# Side-chain replacements in a minibinder against a flavobacterial phosphatase

The target was a serine/threonine specific protein phosphatases domain-containing protein from Flavobacteriia.

Target sequence: MFAVNLLVVADVHGCSRTLKALVRARWNPHDEFLIFVGDLVNKGPKSARVVEYVRELQTEYPYSVFVVRGNHEQMMVDAHDNPVLPEPAFFARFKKDLLKRGISLKKTIEWMHQLPLKWENKYVMVTHAGIALHARDPFIAANLRSVLHNRSALKNVGKLQIFGHVIQMPEIPRFYPAANAWCIDTGCWRGGGLHALRLTRTGEVLEFLREPTHITDL

Starting binder: SLEQVLKDAEENDNFYQNSDAAEDAFYDEVDEAEGDEKKEKELYQKFLEVMAKLGEMEKARKKAAQ

Backbone model:
């Protein structure tokens, strides 16, 4: 019997050392899908390194590593496709860091733009921000009530939801019973640690994982 | 508010904290707009302008520290 667990990783926000430590120690690539809730970039110091590492994982494990788009990936796409002057600092910094590492900006933006707004199976849905209770069009990227942006009440969608986006206080994952949803964002970039949630493919929670934020990611 | 974030940034030199505060303020103002699409579009533009201004303040601090 082929059984594939899910390891769902919270908002990374440029915390490349913390992410590498978590994945190298805790992800079982032969038994588990690795699923990111998005927001790989900004707020923390090493966004280009995080993107590079995650894309390397997708290349090495092309059927086991999934990335859901966060609002910060969408911000990069928007800044590139609809530039404003003066240029937002988050985009200027990202471009400089990609150039320093010899990474194509155009290909990186295309990759971010192609990221799906959800990952799901029959039992579990992963989105960046969850499905808003009253959203008409939750999968329209420009909608500020979409799964990229939602900060309001969540809809029960008939399966378990896992999301990030909103830093939990205290810095532990939080269950929202009315929506059957877990928020796993604990603000890695500000020292709250990087959380991941391990589940069976049918949505049974097996383990809460926390990697303490590495000092070089602060 | 987004305007208050800029005022606070004059006395707080942590760019990442100021950027997070701007994002929080942006979403708070979006909630207050109660679905008004014109206001939401204006708020997103204002948010990007605040992010640009925070970046200029950070550059100025680094130049002054040299």
């Amino acid at each position: 019997m082929f059984a594939v667990n899910l390891l769902v990783v919270a908002d990374v926000h440029g915390c490349s050392r913390t992410l590498k430590a978590l994945v190298r120690a805790r992800w079982n690539p032969h038994d588990e899908f690795l699923i990111f809730v998005g927001d790989l970039v900004n707020k923390g110091p090493k966004s280009a390194r995080v993107v590079e590492y995650v894309r390397e994982l997708q290349t090495e494990y092309p059927y086991s590593v999934f990335v859901v788009r966060g609002n910060h990936e969408q911000m990069m796409v928007d800044a590139h496709d609809n530039p404003v002057l003066p240029e937002p600092a988050f985009f200027a910094r990202f471009k400089k860091d990609l150039l320093k590492r010899g990474i194509s900006l155009k290909k990186t933006i295309e990759w971010m733009h192609q990221l799906p707004l959800k990952w799901e199976n029959k039992y579990v849905m992963v989105t960046h921000a969850g499905i808003a209770l009253h959203a008409r069009d939750p999968f329209i990227a420009a909608n500020l009530r979409s799964v990229l942006h939602n900060r309001s009440a969540l809809k029960n969608v008939g399966k378990l939801q896992i999301f990030g986006h909103v830093i939990q206080m205290p810095e532990i994952p939080r269950f929202y019973p009315a929506a059957n949803a877990w928020c796993i964002d604990t603000g890695c970039w500000r020292g709250g640690g990087l959380h991941a949630l391990r589940l069976t493919r049918t949505g049974e929670v097996l383990e809460f994982l926390r990697e303490p934020t590495h000092i070089t990611d602060l | 508010s987004l305007e208050q974030v800029l005022k606070d940034a004059e006395e707080n030199d942590n760019f990442y904290q100021n950027s997070d505060a701007a994002e929080d303020a942006f979403y708070d103002e979006v909630d207050e707009a109660e679905g008004d699409e014109k206001k939401e579009k204006e708020l997103y533009q204002k948010f990007l302008e605040v992010m640009a201004k925070l970046g200029e303040m950070e550059k100025a601090r680094k130049k002054a520290a040299q």

All structures and binding effects described here were computed, not observed in experiments.

## Round 1: p.Tyr27Trp and p.Tyr44Val

With p.Tyr27Trp and p.Tyr44Val, predicted affinity was far lower than for the starting template, and no reliable complex emerged. Tyr27, in binder helix 2, had hydrogen-bonded to target Asn71 and His149 while lying against His149, Arg151 and His165. Tyr44, in helix 3, had hydrogen-bonded to target Asp78. Both replacements removed a hydroxyl and changed the side chain's size, so either could have been responsible.

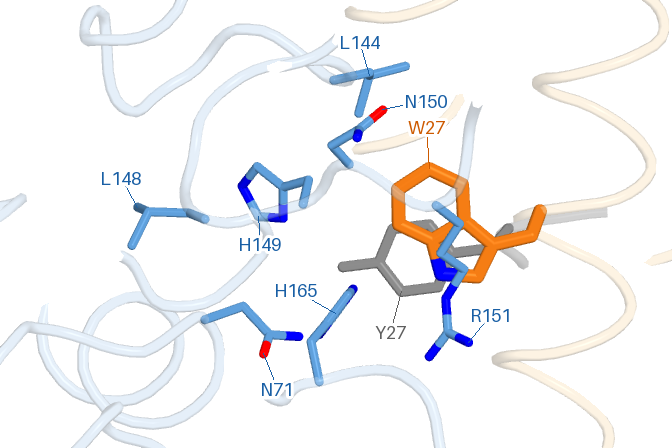
The p.Tyr27Trp site near target Asn71, His149, Arg151 and His165, with the old side chain gray, the new one orange and target residues blue. Each close-up shows one of several predicted models, with close polar atoms joined by dashes; the text counts only contacts that most of the models share.

## Round 2: p.Glu23Tyr

Predicted affinity was much lower with p.Glu23Tyr, which left the binder's placement uncertain. In helix 2, Glu23 had formed a salt bridge with target Lys43 and hydrogen bonds with Asn71 and His72. A bulky, neutral ring probably could not stand in for a carboxylate among these polar partners.

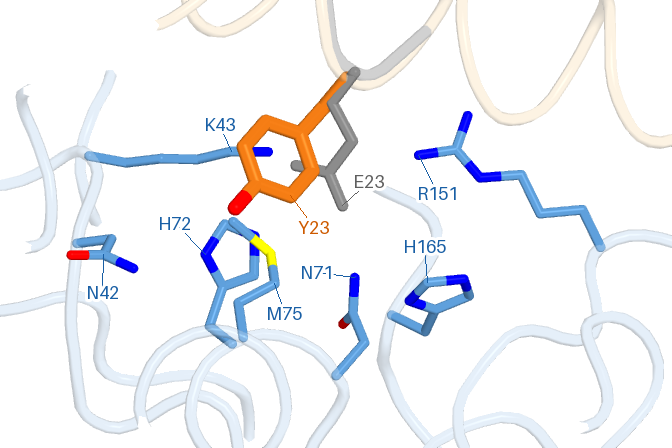
The p.Glu23Tyr variant laid onto the template's pose, near target Lys43, Asn71 and His72.

## Round 3: p.Phe15Tyr and p.Tyr44Phe

Combining p.Phe15Tyr with p.Tyr44Phe gave far lower predicted affinity and no dependable pose. Phe15, in helix 2, had rested against target Ala89 and Arg93, and now gained a hydroxyl. Position 44 lost the hydroxyl that had bonded to target Asp78. That loss was a plausible cause, as in round 1, but it was not tested alone.

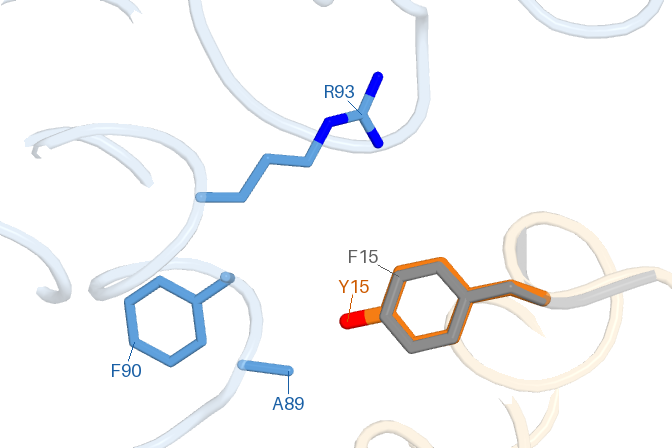
The p.Phe15Tyr site beside target Ala89, Phe90 and Arg93.

## Round 4: p.Phe26Tyr and p.Val30Leu

The pair p.Phe26Tyr and p.Val30Leu left predicted affinity much lower, without a trustworthy model of the complex. Phe26 and Val30, a turn apart on helix 2, had both leaned on target Leu144. Extra bulk or the added hydroxyl may have spoiled a close hydrophobic fit.

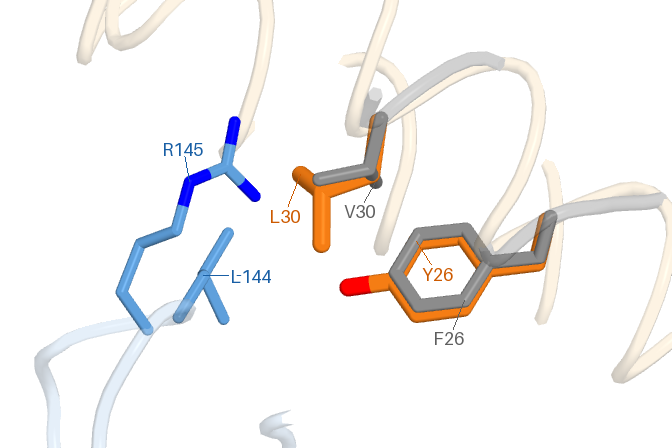
Replacements p.Phe26Tyr and p.Val30Leu beside target Leu144 and Arg145.

## Round 5: p.Tyr27Phe

On its own, p.Tyr27Phe made predicted affinity far lower, and the binder could not be placed reliably. Phenylalanine kept the ring but lacked the hydroxyl for hydrogen bonding to target Asn71 and His149. This suggested that aromatic packing alone was insufficient here.

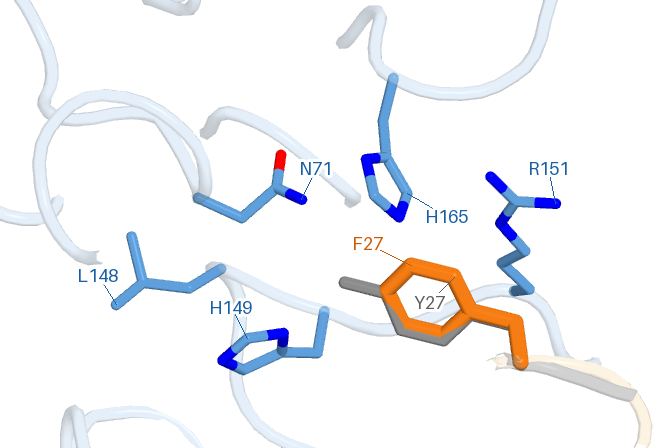
The p.Tyr27Phe variant laid onto the template's pose, near target Asn71, His149, Arg151 and His165.

## Round 6: p.Glu37Ala and p.Glu40Asn

Predicted affinity was about the same with p.Glu37Ala and p.Glu40Asn, so the template stayed. In helix 3, Glu37 had only grazed target Arg136, and alanine found no lasting partner. Asn40 lay against target Leu144 as glutamate had. Elsewhere, binder Asp20 lost its salt bridge to target Arg190 at no evident net cost.

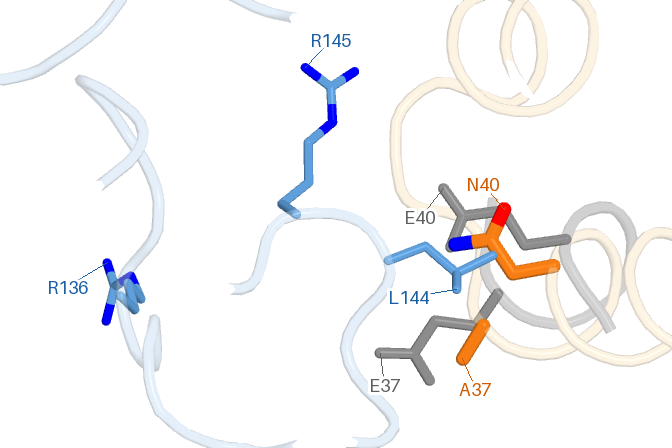
Replacements p.Glu37Ala and p.Glu40Asn with target Arg136, Leu144 and Arg145.

## Round 7: p.Tyr27Trp and p.Ala52Tyr

Much lower predicted affinity followed p.Tyr27Trp and p.Ala52Tyr, with no credible pose. Tryptophan again removed the hydroxyl from the site by target Asn71 and His149. In helix 3, a large ring replaced the methyl group that had sat against target Pro86. Crowding there was possible, though the change at position 27 might have been enough.

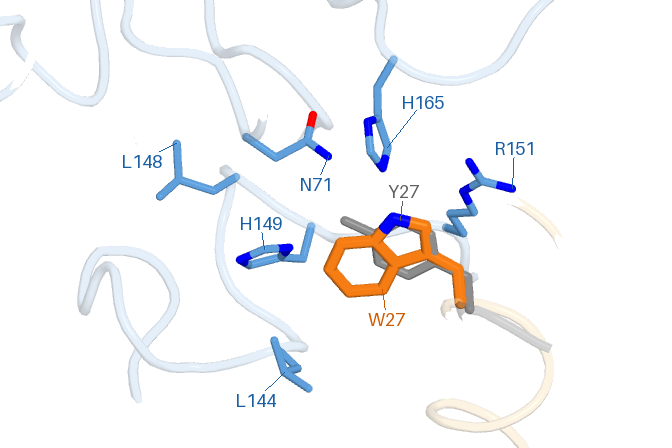
The variant carrying p.Tyr27Trp laid onto the template's pose, near target Asn71, His149, Arg151 and His165.

## Round 8: p.Glu23Thr and p.Tyr27His

For p.Glu23Thr with p.Tyr27His, predicted affinity was far lower and the binding geometry unresolved. Threonine lacked the charge to pair with target Lys43. Both new side chains could form hydrogen bonds, but they were shorter than the originals and may have fallen short of target Asn71, His72 and His149.

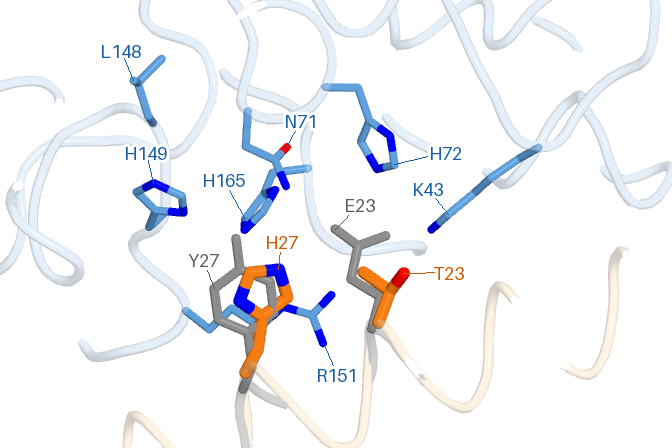
The p.Glu23Thr and p.Tyr27His variant laid onto the template's pose, near target Lys43, Asn71, His72 and His149.

## Round 9: p.Glu40Leu

The replacement p.Glu40Leu left predicted affinity essentially unchanged and was not kept. Leucine touched target Leu144, as glutamate had, and the bridge from binder Asp20 to target Arg190 again disappeared. Position 40 seemed to tolerate polar and nonpolar side chains alike.

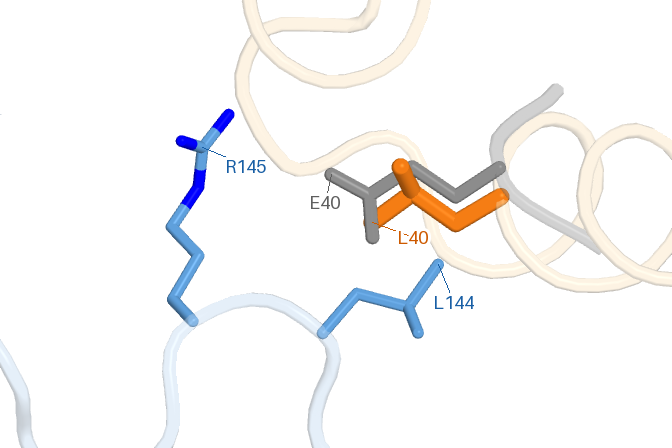
The p.Glu40Leu site beside target Leu144 and Arg145.

## Round 10: p.Asp31Lys

Predicted affinity was higher with p.Asp31Lys, and this variant became the template. Asp31, in helix 2, had only brushed target Arg145, while lysine made no persistent target contact, so the contacts did not explain the gain. Lysine generally suits a helix better than aspartate, which may have helped indirectly.

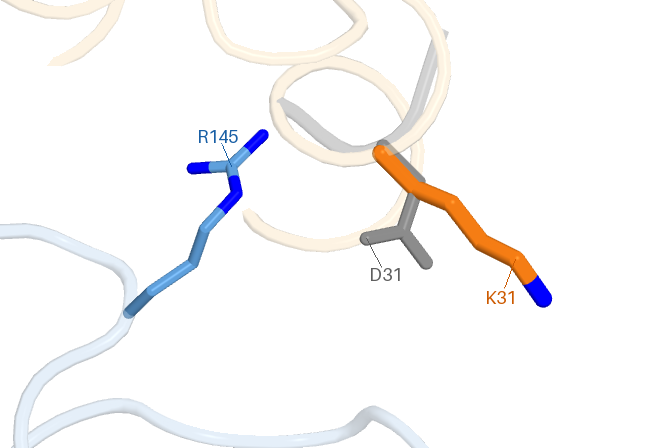
The p.Asp31Lys site with target Arg145.

## Round 11: p.Gln17Met and p.Ala52Gly

Together, p.Gln17Met and p.Ala52Gly gave higher predicted affinity, and both entered the template. Gln17, in helix 2, had lacked a steady partner, whereas methionine settled against target Trp189, a suitable surface for a flexible, nonpolar side chain. Gly52 traded alanine's packing on target Pro86 for light contact along the loop from Pro86 to Ala89. New hydrophobic contact or extra room for that loop could have helped, but neither was isolated.

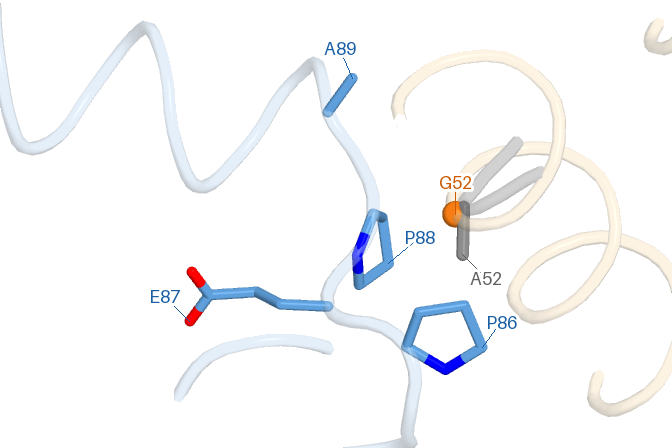
The p.Ala52Gly site beside target Pro86, Glu87, Pro88 and Ala89.

## Round 12: p.Tyr16Leu and p.Glu40Asp

With p.Tyr16Leu and p.Glu40Asp, predicted affinity was higher than the template's, and both were carried forward. In that template, Tyr16 of helix 2 lay against target Lys43; leucine kept this contact and also reached Trp189. Asp40 preserved the packing on target Leu144 and the salt bridge to Arg145 that Glu40 had by then formed. The backbone of binder Val30 gained a hydrogen bond to Arg145. Closer fit at either site might have accounted for the result.

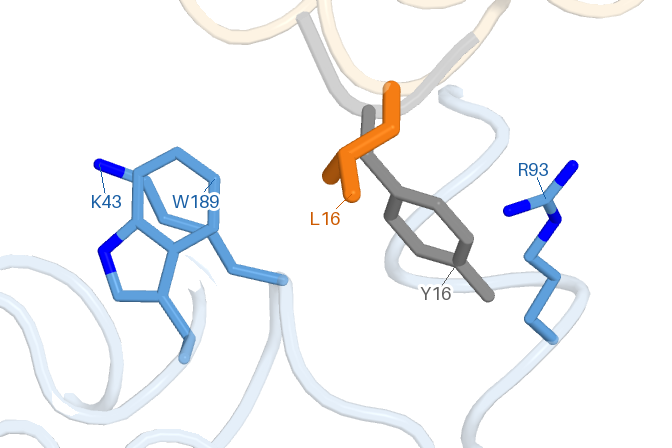
The p.Tyr16Leu site with target Lys43, Arg93 and Trp189.

## Round 13: p.Tyr27Asp

The variant with p.Tyr27Asp had far lower predicted affinity and was discarded. Aspartate formed a salt bridge with target Arg151 but gave up the hydrogen bonds to Asn71 and His149 and the packing against His149 and His165. Other contacts shifted: binder Val30 met target Arg151 and the Ala33 backbone bonded to Arg145, while Phe15 left Arg93 and Leu16 left Lys43 and Trp189. A charge pair apparently could not replace tyrosine's reach, ring and hydroxyl.

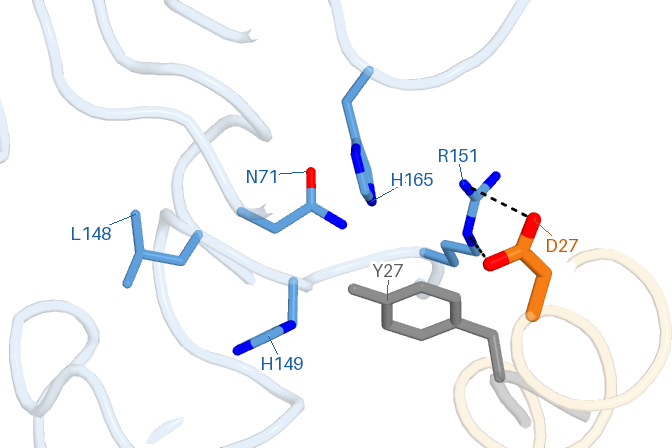
The p.Tyr27Asp site near target Asn71, His149, Arg151 and His165.

## Round 14: p.Glu49Asn

Little changed in predicted affinity with p.Glu49Asn, and the template was retained. Glu49, in helix 3, had skimmed target Leu85 and Pro86, whereas asparagine hydrogen-bonded to the Leu85 backbone. Such a peripheral bond may merely have replaced one with water.

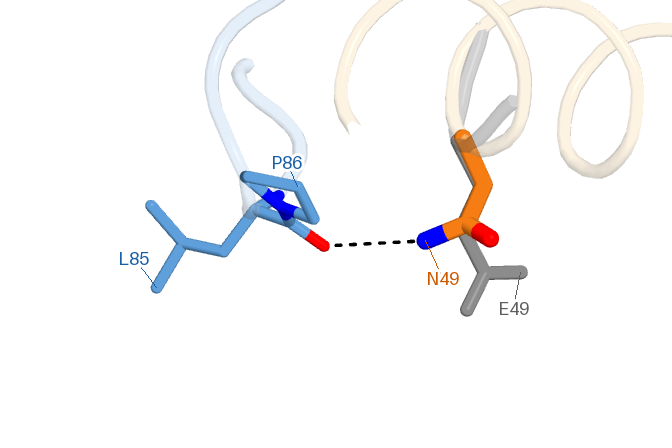
The p.Glu49Asn site beside target Leu85 and Pro86.

## Round 15: p.Glu34Met

After p.Glu34Met, predicted affinity stayed about level, so glutamate remained. This position lay in the binder loop between helices 2 and 3. Old and new side chains alike made only glancing contact with target Arg145, probably too little for their chemistry to matter.

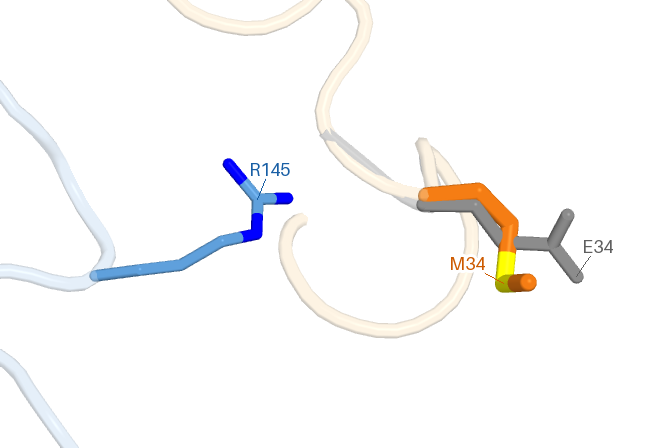
The p.Glu34Met site with target Arg145.

## Round 16: p.Phe15Pro and p.Glu58Ala

Introducing p.Phe15Pro and p.Glu58Ala produced no clear change in predicted affinity, and neither was adopted. Pro15 lost phenylalanine's contact with target Ala89 and Arg93, and Ala58, in helix 3, lost glutamate's salt bridge to Arg93. This patch appeared to contribute little, which also made Tyr44 the likelier suspect in round 3.

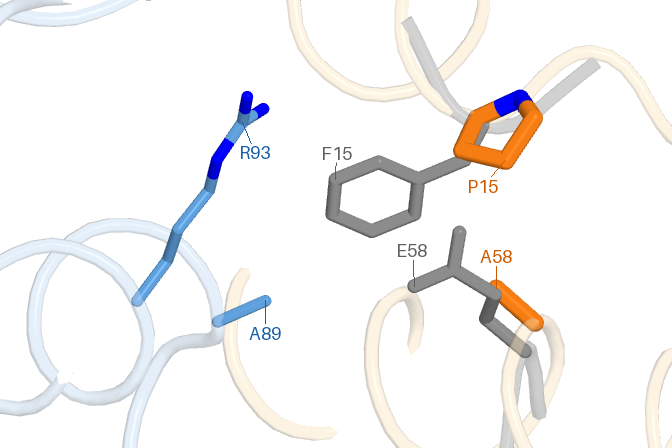
Replacements p.Phe15Pro and p.Glu58Ala near target Ala89 and Arg93.

## The final design

The best design came from round 12 and carried p.Tyr16Leu, p.Gln17Met, p.Asp31Lys, p.Glu40Asp and p.Ala52Gly. Its predicted affinity was far higher than the starting binder's, and its interface was modelled with confidence. Met17 no longer made a steady target contact in this complex.

Final binder: SLEQVLKDAEENDNFLMNSDAAEDAFYDEVKEAEGDEKKDKELYQKFLEVMGKLGEMEKARKKAAQ

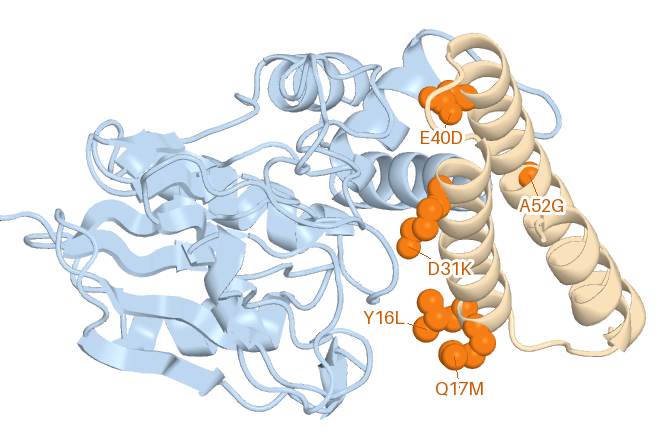
The final complex, with the target pale blue, the binder pale orange and side chains that differ from the start as orange spheres.

## What this target wanted from a binder

The predictions most clearly favored keeping binder Glu23 and Tyr27: a long acidic side chain for target Lys43, Asn71 and His72, and a hydroxyl-bearing ring for Asn71, His149, Arg151 and His165. Every variant that altered either had far lower predicted affinity. Keeping Tyr44 opposite target Asp78, and Phe26 and Val30 against Leu144, was also favored, though on evidence from paired replacements only.

Around this core, binder Asp20 and Asp24 paired with target Lys43 and Arg151, while Phe47, Leu48 and Met51 covered a nonpolar patch of target Met75, Val84, Pro88 and Phe90. None of these binder positions was varied.

The predicted gains came from the margins: Lys31 alone, Met17 with Gly52, and Leu16 with Asp40. The models thus favored nonpolar side chains near target Trp189 and a small residue by Pro86, while tolerating changes at binder positions 34, 37, 40, 49 and 58, and proline at 15. They argued against even conservative swaps at Tyr27, and against counting on a new salt bridge or hydrogen bond to raise predicted affinity by itself.